# Fitting a nanobody to a DUF892 family protein

A helical surface that mixes greasy side chains with amides and charges poses a problem for a binder: it must cover the nonpolar atoms without stranding polar groups away from water. Here the surface belongs to a DUF892 family protein from Bacteroidota, and the binder is a 122-residue nanobody. All structures and effects described come from computational prediction, not from measurement.

Target sequence: MLKLNIHFSLTSTISDLNKQLQQLPPKKIAEICVRIAKHKKENKELLDYLLNESDDEDGFREKIKAETEQQFQDMNRSNLYLAKKSLRKILRMINKNCRFSGNKETEAILLIHFCKTLKASDIPYYDSQVLINMYANQQKKIATAISKLHEDLQFDYLKEMEFL

Starting nanobody: DVQLVESGGGSVQAGGSLRLSCAASGRLSDFLVLAWFRQAPGKEREFVVAITNIPGFTSYADSVKGRFTISVDNAKDTVYLQMNSLKPEDTAVYYCAANPFLSRREEDFQYWGLGTQVTVSS

The two are predicted to dock like this:
């Protein structure tokens, strides 16, 4: 006789929460969403993405590219230590927005743009092992994101990466 | 820090086969592109084949398409080159190369083996 091992969590499963939400009127669901958004800044930002950006992913991509370019323009590049801090800040912004989208093509597009922008800058990242590793890690993320796309898209993006 | 060591070269008659191995002293999965290049006497080094480690996309020089096959064993940290239907024109020193970046351009490869001689006689 197989003994059942049941692990009870203090928190309901996502499946259970979804079932409970399906029983609520729309106004109550909206109140819950607002309270979740107020709990944490990133929850508010995710809600804003879902409401205002998710229907226009191309527009979202262009907005994040423009913000990336702006932060490159504004960064202090007087030495590699300060450049490193700024590049990490830019990558945190990109990665956060990739989590909101969940779209692997968006992730590839935004990280390719970051790598192109870095390469086009005057920042001598190749003189720092830390920055070389940071750059390689972004290309690893790009390769993984590309691998999740349809084969036609994989070919196109890998060809674009040849010059990076 | 990482060293690439080629082996499996030798002499073979035209039409024969050889299998080259390239053992890495570190984790091969840290490299996004793995490639073979070759250099014949008196000529510049030339591209033979590359593979993107993930996804496993390959590209071959036209002169070796259909005859050569690259493969990667990340568990053994080894790259292979299976060479079939060898021709005297394939005579060269064969080099294994690795790049932590997605570039397949020769000048962008940062890690190189010392090479293994392949000689194909008529």
């Amino acid at each position: 006789m197989l003994k059942l091992n049941i692990h009870f969590s203090l928190t309901s499963t996502i499946s259970d929460l979804n079932k409970q939400l399906q029983q609520l009127p729309p106004k109550k669901i909206a109140e819950i969403c607002v309270r979740i958004a107020k709990h944490k800044k990133e929850n508010k930002e995710l809600l804003d993405y879902l409401l205002n950006e998710s229907d226009d992913e191309d527009g979202f991509r262009e907005k994040i590219k423009a913000e990336t370019e702006q932060q490159f323009q504004d960064m202090n590049r007087s030495n590699l230590y300060l450049a490193k801090k700024s590049l990490r800040k830019i990558l945190r912004m990109i990665n956060k927005n990739c989590r909101f989208s969940g779209n692997k093509e968006t992730e590839a597009i935004l990280l390719i743009h970051f790598c192109k922008t870095l390469k086009a800058s005057d920042i001598p990242y190749y003189d720092s092992q830390v920055l070389i590793n940071m750059y390689a890690n972004q290309q690893k993320k790009i390769a993984t994101a590309i691998s999740k796309l349809h084969e036609d898209l994989q070919f196109d993006y890998l060809k674009e990466m040849e010059f990076l | 820090d990482v060293q690439l060591v080629e082996s499996g070269g030798g002499s073979v008659q035209a039409g024969g086969s050889l299998r080259l191995s390239c053992a890495a002293s570190g984790r091969l999965s840290d490299f996004l592109v793995l490639a073979w290049f070759r250099q014949a006497p008196g000529k510049e080094r030339e591209f033979v084949v590359a593979i993107t480690n993930i996804p496993g996309f390959t590209s071959y020089a036209d002169s070796v398409k259909g005859r050569f096959t690259i493969s990667v064993d990340n568990a053994k940290d080894t790259v292979y080159l299976q060479m079939n239907s060898l021709k005297p024109e394939d005579t060269a020193v064969y080099y294994c190369a690795a790049n932590p970046f997605l570039s397949r351009r020769e000048e962008d490869f940062q890690y190189w083996g010392l090479g293994t001689q392949v000689t194909v006689s008529s």

Residues are numbered sequentially along each chain, not by an antibody scheme. Mutations are always in the nanobody, and each variant is compared with its parent, the best design so far.

## L32W, P55L, F101Y and R104K

This variant alters all three binding loops. Leu32 (CDR1) lies against the target's Gln139 and Lys140, and Pro55 (CDR2) against Ser147 and Leu158. In CDR3, Phe101 covers target residues Tyr135, Ala136 and Gln139, while Arg104 forms a salt bridge with Glu162.

The variant is a far poorer predicted binder. It has no reliable docked position, and no single mutation can be blamed.

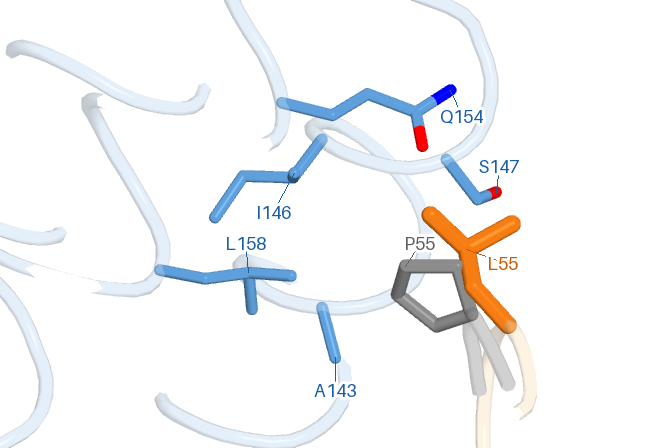
P55L overlaid on the parent's pose near Ala143, Ile146, Ser147 and Leu158, with the old side chain gray, the new one orange and target residues blue. Each close-up shows one of several predicted models, with close polar atoms joined by dashes; the text goes by what most predictions agree on, which may be fewer bonds.

## R104E and R105Y

Arg104 pairs with the target's Glu162, and Arg105 rests on Phe163. Replacing both is predicted to be severely damaging, and the binding mode becomes uncertain. Glu104 would face a like charge, a plausible cause, though Tyr105 may contribute.

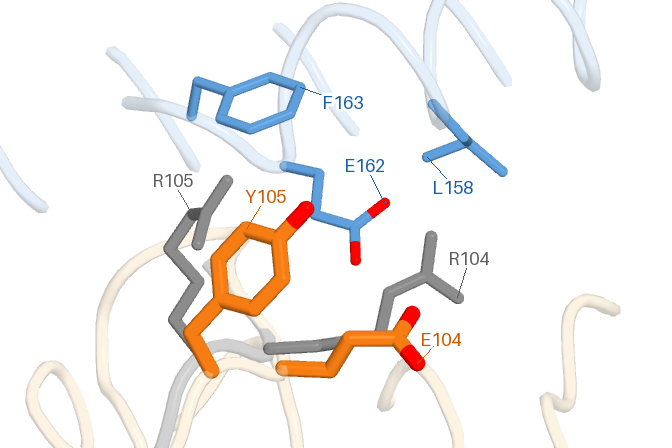
R104E and R105Y overlaid on the parent's pose beside target Leu158, Glu162 and Phe163.

## F101G

Glycine removes the ring that covers the target's Tyr135, Ala136 and Gln139. The calculation disfavors this mutation and finds no convincing pose. Lost packing and a more flexible loop are both possible reasons.

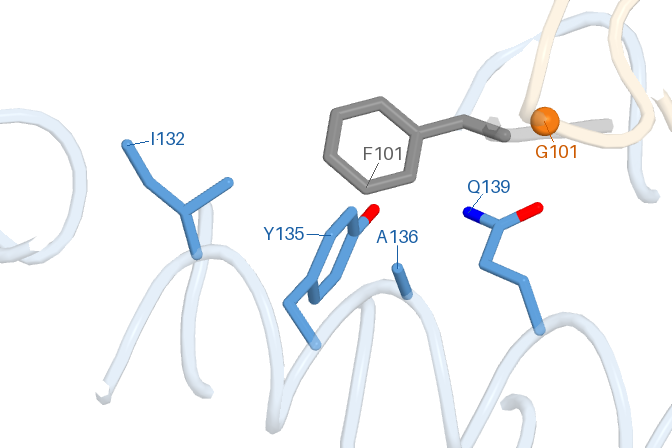
F101G with target Ile132, Tyr135, Ala136 and Gln139.

## P55I and F57R

In CDR2, Pro55 touches the target's Ser147 and Leu158, and Phe57 touches Phe155 and Leu158. The double mutant is a better predicted binder and becomes the parent.

Ile55 keeps proline's contacts and reaches Ala143 and Ile146 as well. Arg57 lies against Gln154 instead, while the nanobody's Leu102 gains contact with Leu158. A branched hydrocarbon plausibly suits this nonpolar patch, and arginine its polar edge, but their contributions cannot be separated.

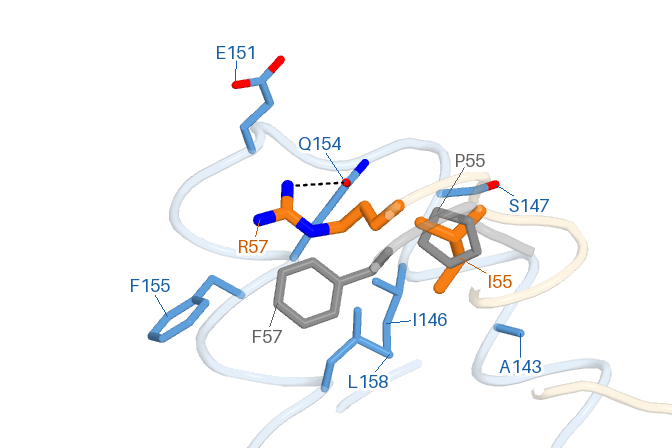
P55I and F57R with target Ala143, Ile146, Ser147, Gln154, Phe155 and Leu158.

## L102D

Leu102 in CDR3 sits among the target's Ile142, Ala143, Leu158 and Met161, and its backbone hydrogen-bonds to Gln139. Aspartate is strongly disfavored by the calculation, leaving no dependable pose. Burying a carboxylate among these nonpolar groups would probably cost hydration with little in return.

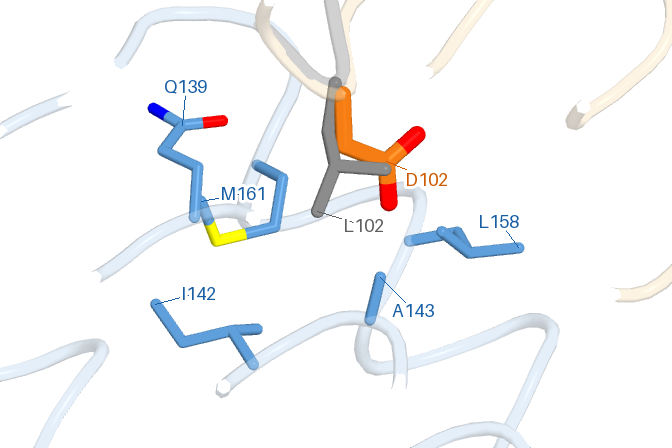
L102D overlaid on the parent's pose among target Gln139, Ile142, Ala143, Leu158 and Met161.

## L32W

Leu32, which contacts the target's Gln139 and Lys140, now becomes tryptophan with no other change. The result is a much poorer predicted binder whose placement is unresolved. The indole may be too bulky to fit against the helix.

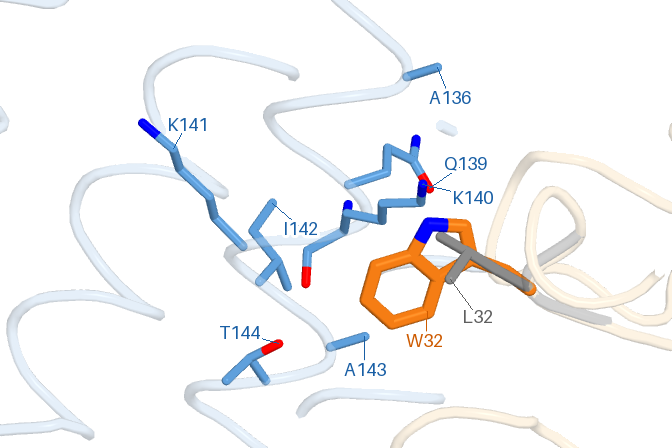
L32W overlaid on the parent's pose near target Gln139, Lys140 and Ala143.

## P100R

Pro100 in CDR3 makes no consistent contact with the target. Arginine here is predicted to be advantageous, and it is carried forward. Arg100 hydrogen-bonds to the target's Asn133, so its length and polar tip probably recruit a previously unused partner. Removing proline may also relax the loop.

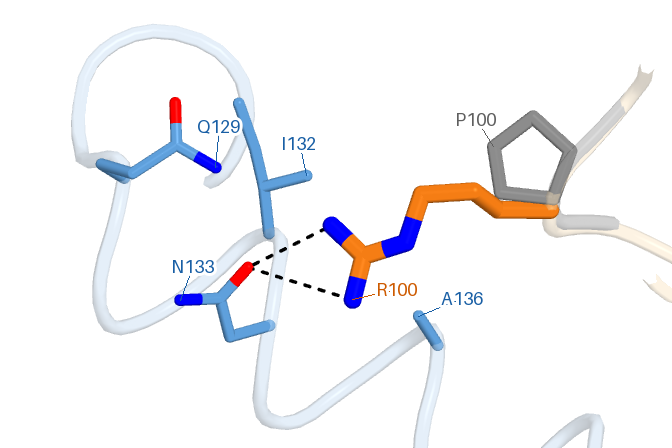
P100R with target Gln129, Ile132, Asn133 and Ala136.

## F101G beside Arg100

In the new parent, Phe101 still covers the target's Tyr135, Ala136 and Gln139. Glycine is predicted to be highly damaging here. It only grazes Gln139, and although the nanobody's Leu32 picks up Ala143, that apparently does not replace the ring.

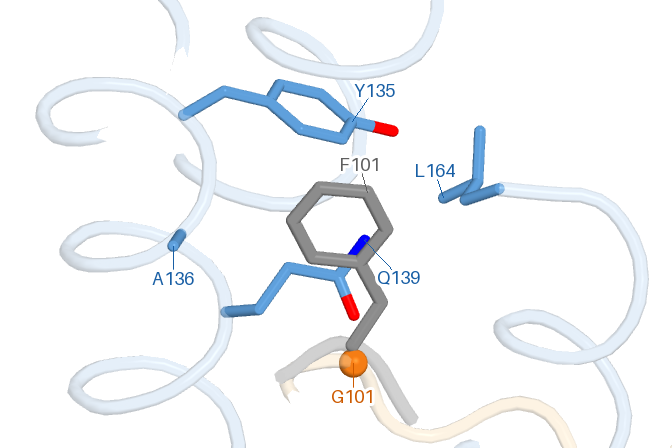
F101G with target Tyr135, Ala136, Gln139 and Leu164.

## F101S

Serine puts a small hydroxyl side chain where Phe101 meets the same target patch. The calculation heavily disfavors it. Ser101 retains Gln139 but misses Tyr135 and Ala136, again suggesting that this parent relies on the ring's coverage.

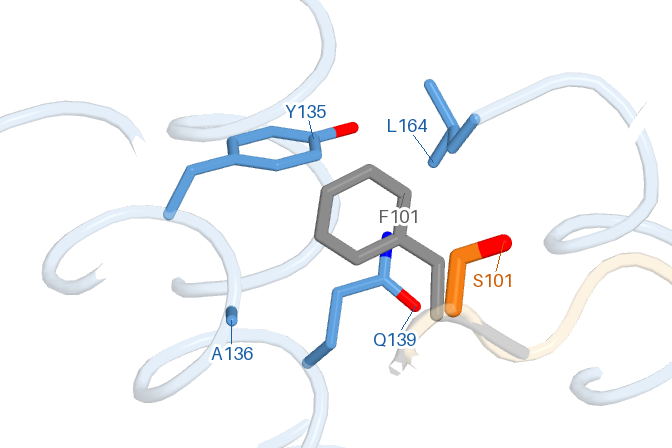
F101S with target Tyr135, Ala136, Gln139 and Leu164.

## I55N and L102W

Ile55 contacts the target's Ala143, Ile146, Ser147 and Leu158, and Leu102 shares Ala143 and Leu158 while also touching Met161. This variant is a far poorer predicted binder, with no settled pose. Asparagine brings polarity to a greasy patch and tryptophan may overfill it; either could be responsible.

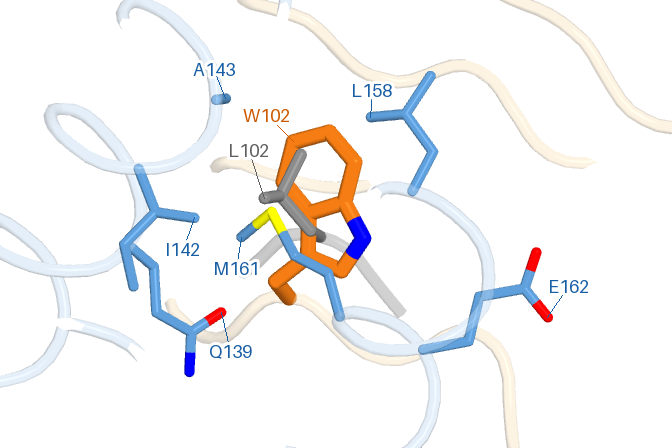
L102W overlaid on the parent's pose among target Gln139, Ile142, Ala143, Leu158 and Met161.

## N53E and F101G

Asn53 in CDR2 has no lasting target contact, whereas Phe101 has its patch around Ala136. The pair of mutations is predicted to be very damaging.

Glu53 finds no steady partner, and Gly101 scarcely reaches Gln139. The nanobody's Leu32 gains Ala143, while its Ile54 trades Lys140 and Ala143 for Thr144. Nothing here appears to offset the missing ring.

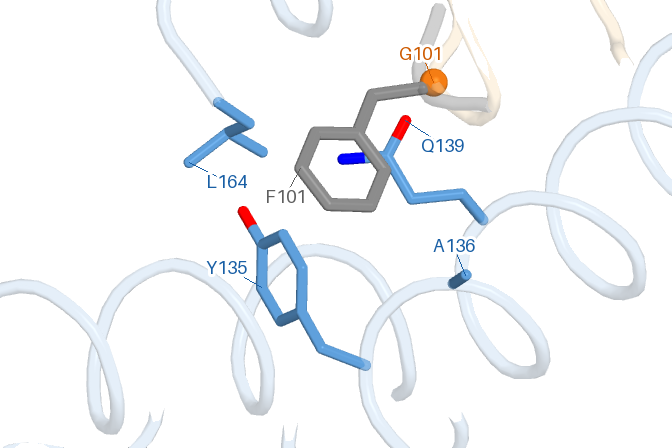
F101G with target Tyr135, Ala136, Gln139 and Leu164.

## L32I, R100G, L102F and R105G

Leu32 touches the target's Gln139 and Lys140, Arg100 bonds to Asn133, and Leu102 occupies the patch around Met161. Arg105 rests on Phe163 and hydrogen-bonds to the Glu162 backbone.

The calculation strongly disfavors the combination and cannot place it with confidence. Two glycines remove interacting side chains while both leucine sites change shape, so the cause remains ambiguous.

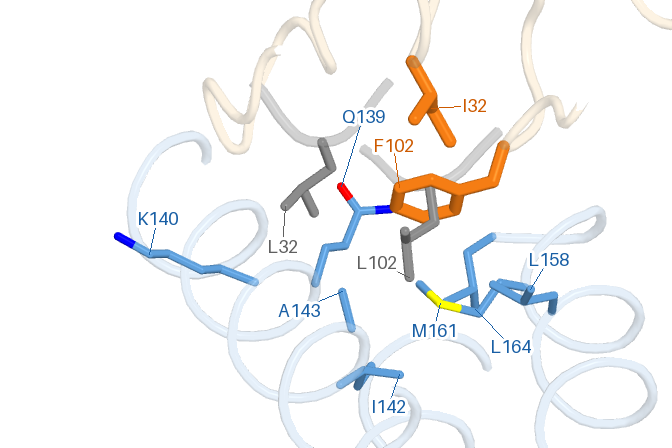
L32I and L102F overlaid on the parent's pose near target Gln139, Lys140, Ala143, Leu158 and Met161.

## I54Y and S103G

Ile54 in CDR2 lies against the target's Lys140 and Ala143, and Ser103 in CDR3 hydrogen-bonds to the Glu162 backbone. Predicted binding is much poorer for this variant.

Tyr54 keeps only Ala143, which neighboring Ile55 loses. Gly103 merely brushes Met161, Glu162 and Leu164, without the hydrogen bond. Disturbed packing and the missing hydroxyl may both matter.

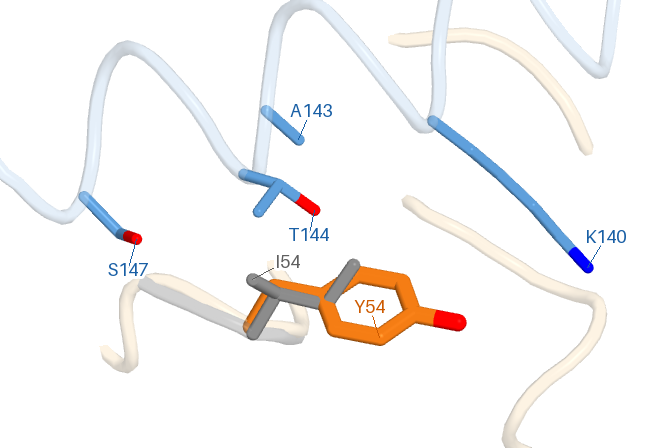
I54Y with target Lys140, Ala143, Thr144 and Ser147.

## F101M and R105V

Phe101 covers the target's Tyr135, Ala136 and Gln139, while Arg105 engages Glu162 and Phe163. The variant is a poorer predicted binder.

Met101 preserves the ring's contacts, and the nanobody's Leu102 adds Ile142. Val105 touches Glu162 and Phe163 but cannot make arginine's hydrogen bond. That loss or a looser methionine fit could contribute, but the contacts do not settle it.

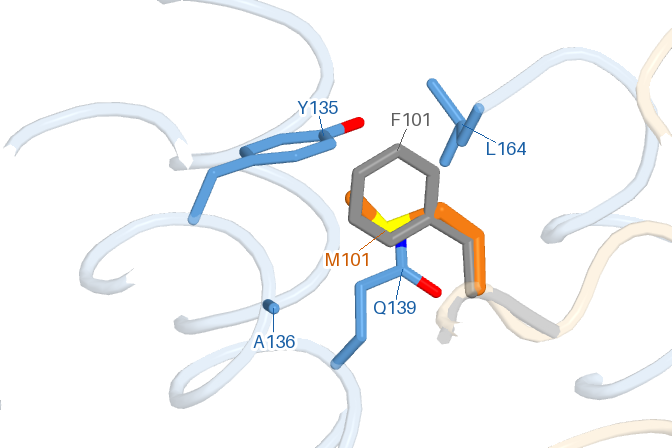
F101M with target Tyr135, Ala136, Gln139 and Leu164.

## S29N, F101G, R105K and D108L

Ser29 in CDR1 only skims the target's Lys140, as Asp108 in CDR3 does Glu162. Phe101 covers the Ala136 patch, and Arg105 engages Glu162 and Phe163. Together these mutations are predicted to be advantageous, and all four are kept.

Asn29 remains peripheral, and Gly101 hardly meets Gln139. Lys105 loses the hydrogen bond but stays against Glu162 and Phe163, and Leu108 now also contacts Phe163. The nanobody's Leu32 gains Ala143, and Leu102 gains Ile142.

Exchanging a carboxylate near Glu162 for a hydrocarbon against Phe163 may relieve repulsion and add packing, although no variant isolates D108L. Glycine at 101 is disfavored in every earlier setting, so its effect seems to depend on, or be outweighed by, the accompanying mutations.

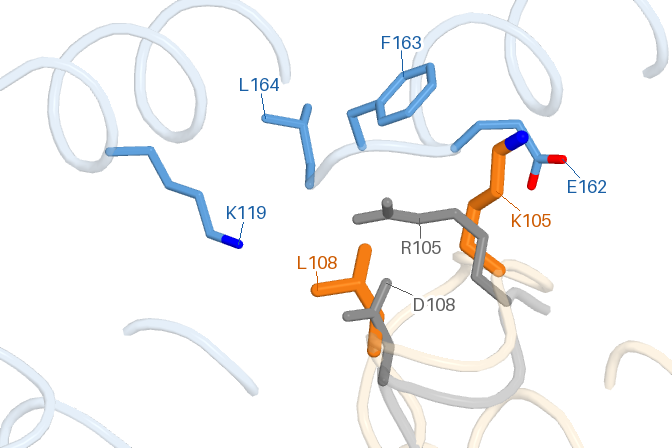
R105K and D108L with target Lys119, Glu162, Phe163 and Leu164.

## What the target asks of a binder

This last variant is the best overall, a far better predicted binder than the starting nanobody, with a confidently modelled interface. It carries S29N, P55I, F57R, P100R, F101G, R105K and D108L.

Final nanobody: DVQLVESGGGSVQAGGSLRLSCAASGRLNDFLVLAWFRQAPGKEREFVVAITNIIGRTSYADSVKGRFTISVDNAKDTVYLQMNSLKPEDTAVYYCAANRGLSRKEELFQYWGLGTQVTVSS

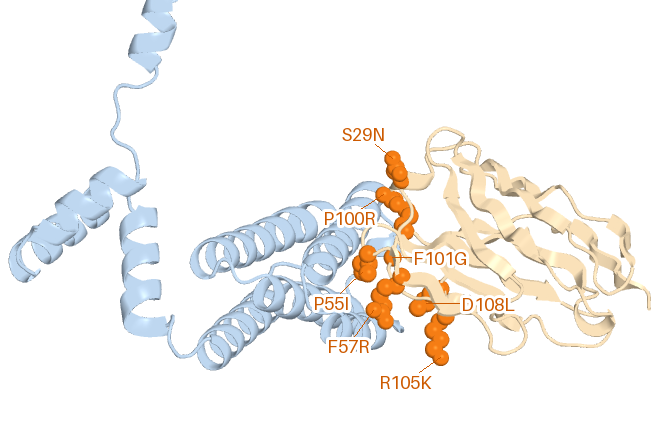
The final complex, with the target pale blue, the nanobody pale orange and side chains that differ from the start as orange spheres.

The predictions favor medium-sized aliphatic side chains at the center: nanobody Leu32, Ile54, Ile55 and Leu102 gather around the target's Ala143, with the latter two reaching Leu158. Polar partners surround them, with Arg100 bonding to Asn133, Arg57 lying against Gln154, and Ser103 and Arg104 holding Glu162. Lys105 and Leu108 cover the target's Phe163, though their support comes only from a combined variant.

The clearest things to avoid are aspartate at 102 and tryptophan at 32. Combined variants also caution against aromatics at 54 or 102, asparagine at 55, glycine at 103 and a negative charge at 104. At 101, the predictions favor keeping phenylalanine unless its removal comes with compensating changes elsewhere.